# Substitutions in an antibody Fv modelled against a DUF2147 protein

A leucine in a target loop, contacted by both antibody chains, marked the middle of the modelled site, with charged residues on the neighbouring strands. The target was a DUF2147 domain-containing protein from Pseudomonadota, possibly a single domain of it, and the binder was an antibody Fv. All structures and changes in binding described here were computed, not measured.

Target sequence: MLLTWAPHAVQAAQAAQAHGLWRSADQRAVIAFAPCHDRAEQLCGTIAWDADAGTPADTCGVLIARLKRHDGEAWRDGWAYDPRSHKHYKAVLRVQQDTLNLRAFIGTELLGETEEMKRVSQLPPGCAAQP

Starting Fv: VH: EVQLLESGGGLVRPGGSLRLSCAASEFIDEDDALVWVRQAPGKGLEWVSAILLEDDSTYYADSVKSRFTISRDNSKNTLYLQMNSLRAEDTAVYYCARVFEEDGKPKMLWGRGTLVTVSS VL: QSVLTQPPSVSAAPGQKVAVSCSGSSSNIGGRSVSWYQQLPGTAPKLLIYDNKLRPSGIPDRFSGSKSGTSATLGITGLQTGDEADYYCGTGDIRDGIYVFGGGTRLTVL

Predicted structure:
Amino acid sequence: MLLTWAPHAVQAAQAAQAHGLWRSADQRAVIAFAPCHDRAEQLCGTIAWDADAGTPADTCGVLIARLKRHDGEAWRDGWAYDPRSHKHYKAVLRVQQDTLNLRAFIGTELLGETEEMKRVSQLPPGCAAQP
Amino acid sequence: EVQLLESGGGLVRPGGSLRLSCAASEFIDEDDALVWVRQAPGKGLEWVSAILLEDDSTYYADSVKSRFTISRDNSKNTLYLQMNSLRAEDTAVYYCARVFEEDGKPKMLWGRGTLVTVSS
Amino acid sequence: QSVLTQPPSVSAAPGQKVAVSCSGSSSNIGGRSVSWYQQLPGTAPKLLIYDNKLRPSGIPDRFSGSKSGTSATLGITGLQTGDEADYYCGTGDIRDGIYVFGGGTRLTVL
């Protein structure tokens, strides 16, 4: 009985490592990962800054990922959305230190690709986000 | 636990055809992918073809495109590779492989291979 | 010649460590996930590493992977005689019709 809560506390701390601001691999976007507003146990990724802000190609505010559960190693049972191609993928998300890896795939994870994102502390100006 | 067994290899002349089969011993999940990889004698690995079972989409290496057709029979847990217009450079051991997930982690299972020899 | 370059052979003594390199370009390793495969003599290949550094179930942690720039490395520690095999890196996207393997590296445990 007493040992069952300890695994949940460790798992919750590992799940929270994804929270924060993350710069995309092409450096043209910053994604904010946070608990989903409608389901706080789930993880949501939203474009918080976009190099194309204020143009027709602007993707600010777009929800590009949702992950439903964390298994102690990774966020799983999720999807990712590429707003440029308008395609949805299954997704798995892992964090190691200041690197977030969002793996997008069809079918099985083994046949996917990973976008590596780096943690940042501040948003660039340009989106609706304010200093 | 799932075992894959390739069959249908053999000796064929250039321009000929063969159909390879890959039989799975157990149910194959709709989230799986099935692939063909070949290895010429004394050489390295070369990817040939894949099918994604979720939507039956098929993919081919440029070296075999238009000559080879990957397909499956859902009712028999069997993967096929129809090989037409065979050339000497198609000589290889042909492996099938299953790409799947076990306990939420990806895994890959390979058959033992079947030899195709294309020779005059 | 493969577009992914591996040394033809490497060797080390039992209990030691070894690294197998895989060199590519920005159009393959630089932008895509790398997998590693082991092929023991006379057998089918086996997946060792996927997505640059992740291990499938059943692969011991003495096998490791890393990627930097356009190069990938397979590390093996605590070498055993049973590790003598050919090792292949692989990368690509089957949806583009492009998946390539390196030329292979033969590991000898002396």

Binder residues are labelled HC (heavy chain) or LC (light chain) and numbered sequentially along each chain, not by an antibody scheme.

In the starting model, HC V99 and P106 and LC L47 and Y50 surrounded target L110. LC D51 formed a salt bridge with target R103, and HC D31 and E54 did so with target K90. Each trial made one substitution in the reference, the best design up to that point, beginning with the starting Fv.

## Trial 1: LC G92D

LC G92D, in CDR-L3, gave a large predicted loss. The glycine had only grazed target E113, and with aspartate the complex could not be modelled with confidence. Crowding or repulsion from that glutamate may have been responsible.

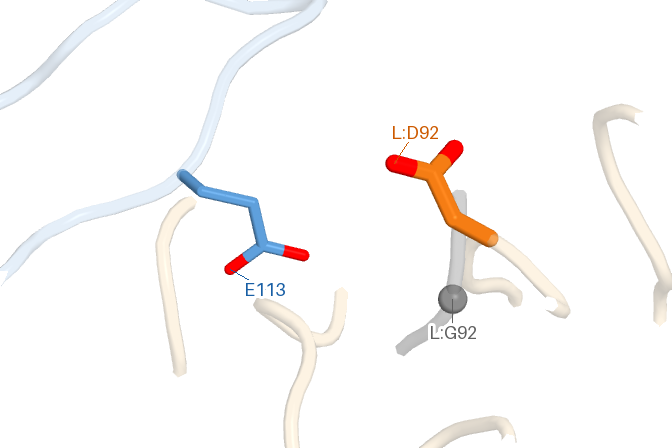
LC G92D near target E113, with the old side chain in gray, the new one in orange and target residues in blue. Dashes in these pictures mark polar contacts in a single prediction; the text counts only contacts that most of the models share.

## Trial 2: HC S57K

HC S57K, in CDR-H2, was predicted to be tolerated. Neither serine nor lysine made a lasting contact with the target. Nearby, HC E54 lost its salt bridge to target K90 at no evident net cost. The reference was unchanged.

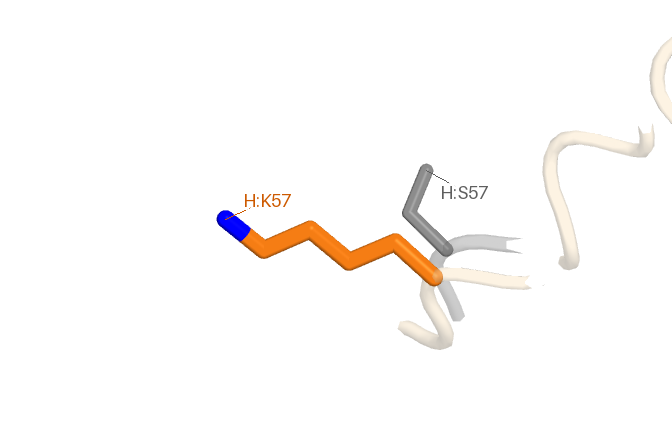
HC S57K, with no target residue near enough to be drawn.

## Trial 3: HC V99L

HC V99L, in CDR-H3, was predicted to improve binding and became the new reference. Valine had rested against target T108, L110 and L111, whereas leucine engaged only the leucines, which its longer nonpolar side chain may have fitted better.

The surroundings also shifted. HC E101 gained packing and a hydrogen bond with target T108, and HC D31 settled against target G107, while HC E54 lost its bonds to target K90 and G107.

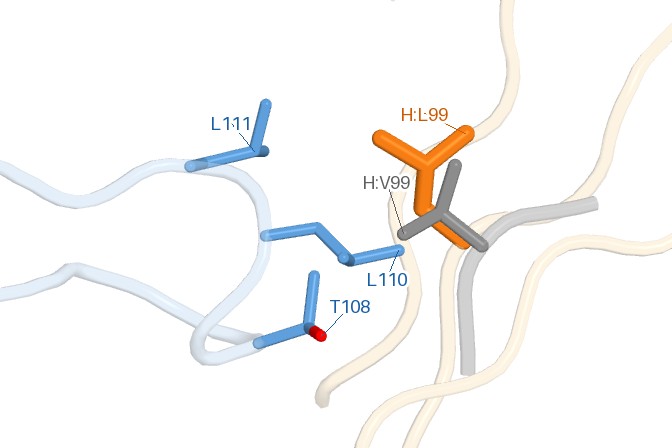
HC V99L beside target T108, L110 and L111.

## Trial 4: HC L52G

A large predicted loss followed HC L52G in CDR-H2. The leucine had lightly touched target I106 and L111, and glycine kept only the marginal contact with I106. HC E101 lost its hydrogen bonds to target T108 and E109, and new contacts elsewhere did not compensate. The leucine may have supported the shape of the binding surface more than its sparse contacts suggested.

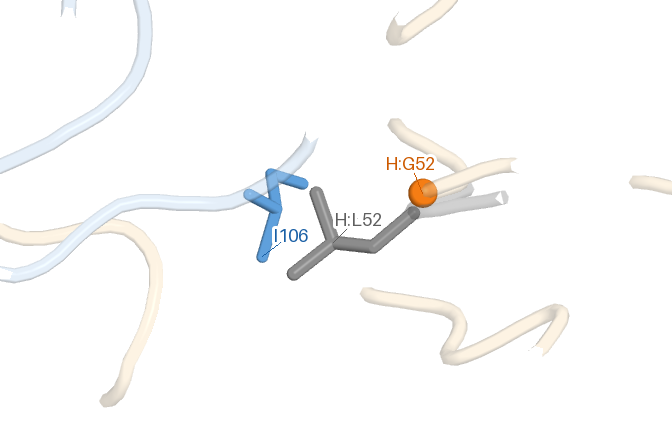
HC L52G near target I106, with the old binder laid onto the new pose.

## Trial 5: LC D51P

LC D51P, in CDR-L2, was predicted to be severely damaging. The aspartate had packed against target R103, formed a salt bridge with it and hydrogen-bonded to target T114. No reliable model of the complex emerged with proline, whose side chain can form neither bond and may also have strained the loop.

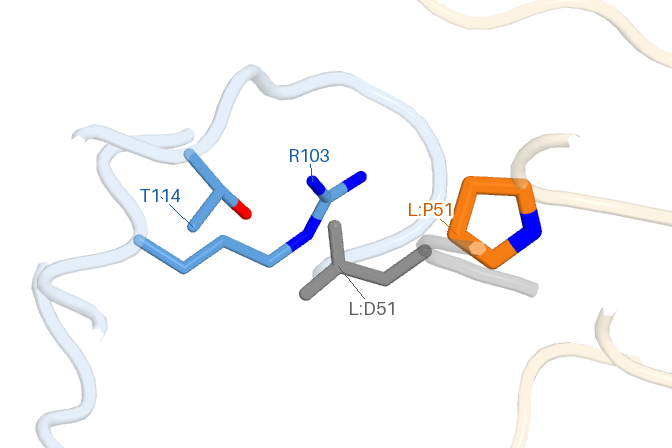
LC D51P beside target R103 and T114.

## Trial 6: LC Y50H

The framework substitution LC Y50H was predicted to impair binding. Tyrosine had lain against target E109 and L110, but histidine reached only L110, and the hydrogen bond from HC E101 to target T108 disappeared. The smaller, more polar ring probably covered this part of the loop less well.

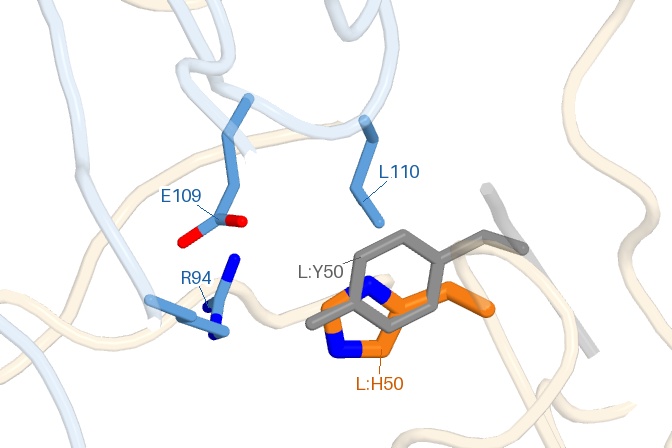
LC Y50H with target R94, E109 and L110.

## Trial 7: HC D31N

HC D31N, in CDR-H1, left predicted binding about the same and was not adopted. The salt bridge to target K90 became a hydrogen bond, and packing against target G107 persisted, so a neutral polar partner appeared sufficient for this lysine. HC E101 again lost its hydrogen bond to target T108, suggesting that this bond alone could not account for the losses in other trials.

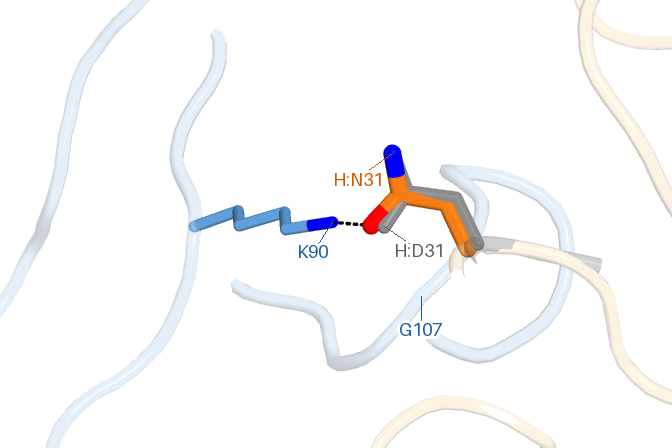
HC D31N beside target K90 and G107.

## Trial 8: LC D51E

LC D51E produced a large predicted loss. Like aspartate, glutamate formed the salt bridge to target R103 and the hydrogen bond to target T114. Elsewhere, HC E101 lost contact with target T108 and HC D31 with target G107, although other contacts formed. Accommodating the extra methylene may have displaced the Fv, so preserving the charge was not enough.

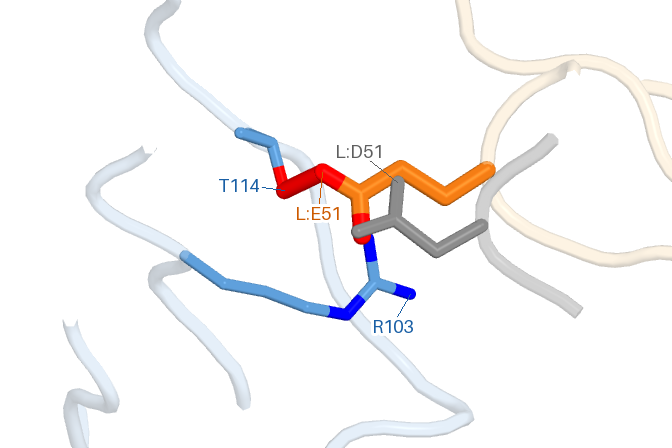
LC D51E beside target R103 and T114.

## Trial 9: HC E54K

The charge reversal HC E54K, in CDR-H2, was predicted to be tolerated. In the reference, the glutamate no longer paired with target K90 and merely brushed target I106 and G107. Lysine made no persistent contact, consistent with a peripheral position. Glutamate was retained.

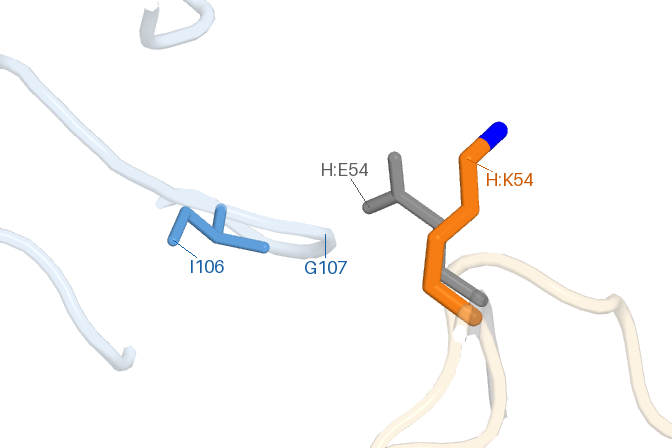
HC E54K near target I106 and G107.

## Trial 10: HC F100N

HC F100N, in CDR-H3, resulted in a predicted loss. The backbone of the phenylalanine had hydrogen-bonded to target T108, whereas asparagine made only faint contact, and HC E101 also lost its bond to that threonine. Since the original bond came from the backbone, the aromatic ring probably acted indirectly, by holding CDR-H3 in position.

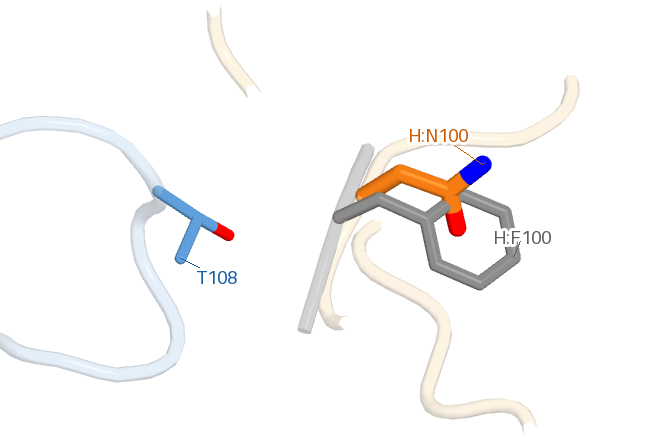
HC F100N beside target T108.

## Trial 11: HC G104D

HC G104D, in CDR-H3, was predicted to be advantageous and joined HC V99L in the reference. Glycine had offered only a backbone hydrogen bond to target R76. Aspartate kept that bond, packed against R76 and added a salt bridge to target R69. The gain plausibly came from placing a carboxylate beside these arginines without disturbing the backbone contact.

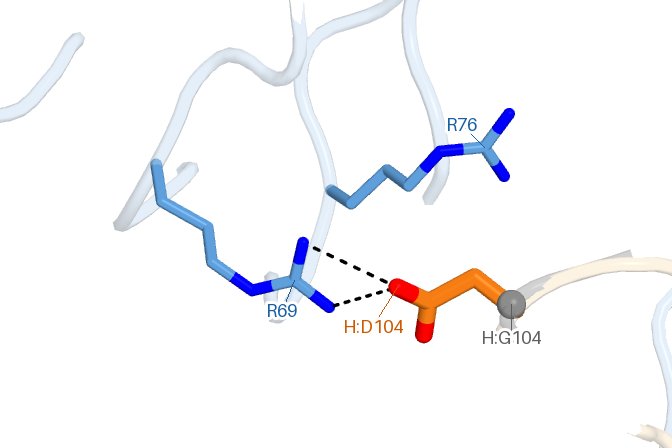
HC G104D with target R69 and R76.

## Trial 12: HC A33V

HC A33V, in CDR-H1, was predicted to impair binding. Alanine had scarcely reached target L111, while valine pressed against both L111 and target G107. Although HC L52 and E54 also gained contacts, HC F100 and E101 lost their hydrogen bonds to target T108, and HC D104 came near the like-charged target D71. The branched side chain may have pushed the target loop out of alignment with CDR-H3.

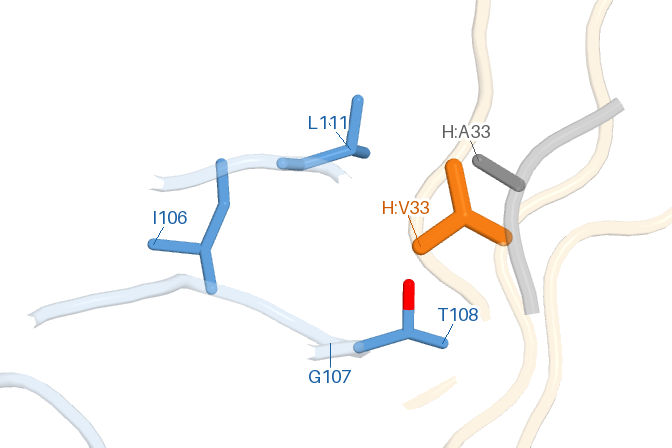
HC A33V with target I106, G107, T108 and L111.

## Trial 13: LC D93S

Predicted binding was essentially unchanged by LC D93S in CDR-L3. The aspartate had been near target E113 in the starting model but had no consistent contact in the reference, and serine made none either. LC S33 lost a hydrogen bond to target E113 without apparent penalty. The substitution was not carried forward.

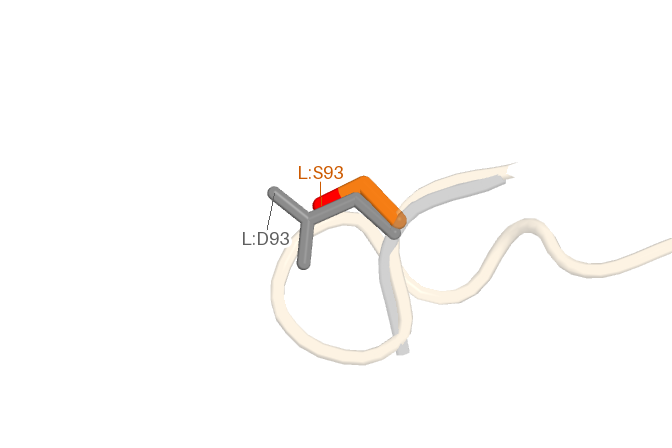
LC D93S, with no target residue within drawing range.

## Trial 14: LC R32N

LC R32N, in CDR-L1, was predicted to be neutral and was not kept. Arginine had only skimmed target E113, without forming a salt bridge, so its charge probably contributed little. Asparagine packed against that glutamate and HC M108 reached target L110, but these additions brought no clear benefit.

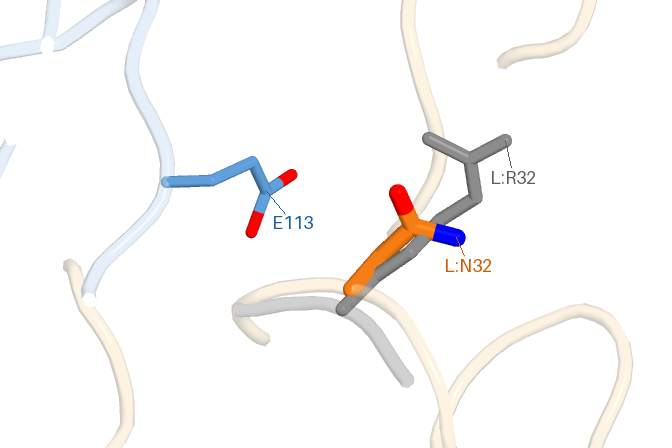
LC R32N beside target E113.

## Trial 15: HC L99K

HC L99K was predicted to impair binding severely. Leucine had nestled against target L110 and L111, and with lysine no dependable binding pose was found. Burying a charge in this nonpolar patch would be costly, an explanation consistent with both valine and leucine having been accommodated there.

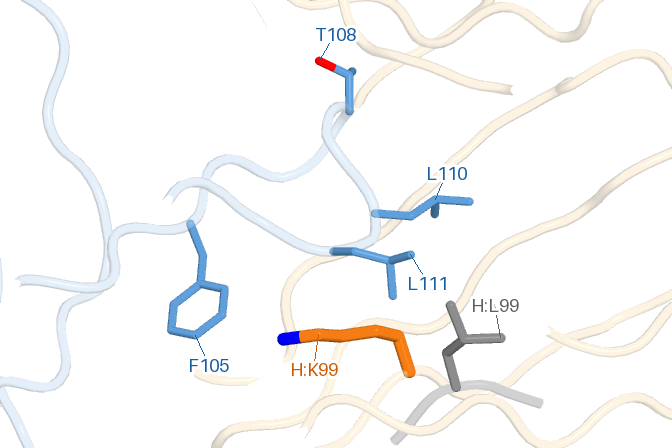
HC L99K with target F105, T108, L110 and L111.

## Trial 16: LC D51N

LC D51N led to a large predicted loss. Asparagine, close to aspartate in size, still packed against target R103 and hydrogen-bonded to it and to target T114, but the salt bridge was gone. LC S33 also lost a hydrogen bond to target E113, and HC D104 approached target D71. Together with the proline and glutamate results, this suggested that the position needed both a negative charge and a short side chain.

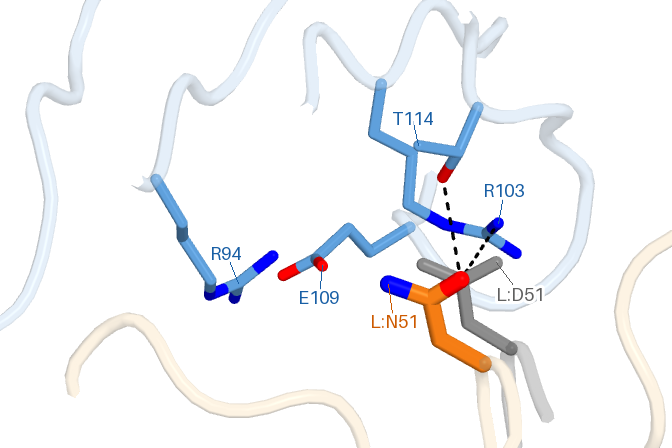
LC D51N with target R94, R103, E109 and T114.

## Trial 17: LC I98R

LC I98R, in CDR-L3, was predicted to be tolerated. Neither isoleucine nor arginine engaged the target consistently, which probably explained why so large a chemical change had little effect. The reference stayed as it was.

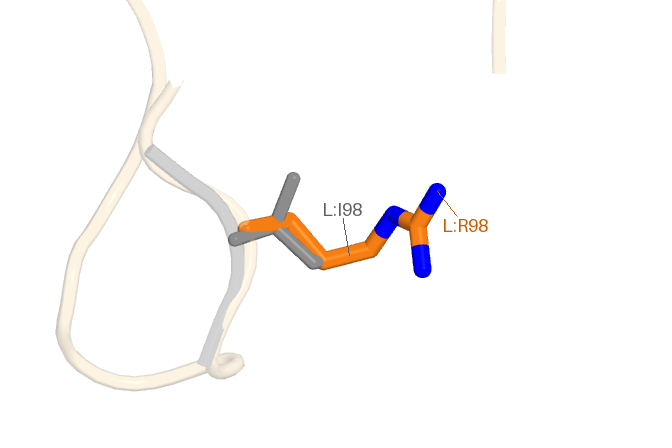
LC I98R, with no target residue close enough to be shown.

## Final design

The best design overall carried HC V99L and HC G104D and showed a large predicted gain over the starting Fv. Its interface was modelled with moderate confidence.

Final Fv: VH: EVQLLESGGGLVRPGGSLRLSCAASEFIDEDDALVWVRQAPGKGLEWVSAILLEDDSTYYADSVKSRFTISRDNSKNTLYLQMNSLRAEDTAVYYCARLFEEDDKPKMLWGRGTLVTVSS VL: QSVLTQPPSVSAAPGQKVAVSCSGSSSNIGGRSVSWYQQLPGTAPKLLIYDNKLRPSGIPDRFSGSKSGTSATLGITGLQTGDEADYYCGTGDIRDGIYVFGGGTRLTVL

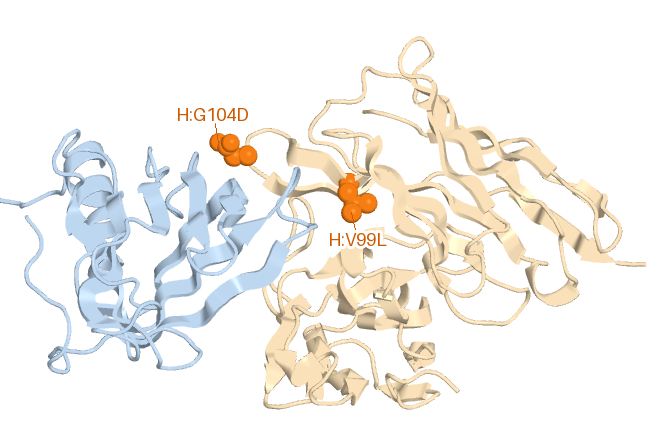
The final complex, with the target in pale blue, the binder in pale orange and the side chains that differ from the start as orange spheres.

## What the predictions favor for this target

The predictions favored nonpolar cover for target L110 and L111. Leucine was the best residue tried at HC 99, and tyrosine was preferred to histidine at LC 50, with HC P106 and LC L47 completing the packing around target L110. HC L52 and F100 were worth keeping, probably as structural support, and HC 33 was better left as alanine.

Short acidic side chains suited the target arginines. Aspartate at LC 51 paired with target R103 and T114, and aspartate at HC 104 engaged target R69 and R76. Target K90 was less demanding, accepting aspartate or asparagine at HC 31.

The changes to avoid were a positive charge at HC 99, aspartate in place of LC G92 near target E113, extra bulk at HC 33, and any lengthening, neutralizing or proline replacement of LC D51. The substitutions tried at HC 54 and 57 and at LC 32, 93 and 98 had little effect on predicted binding.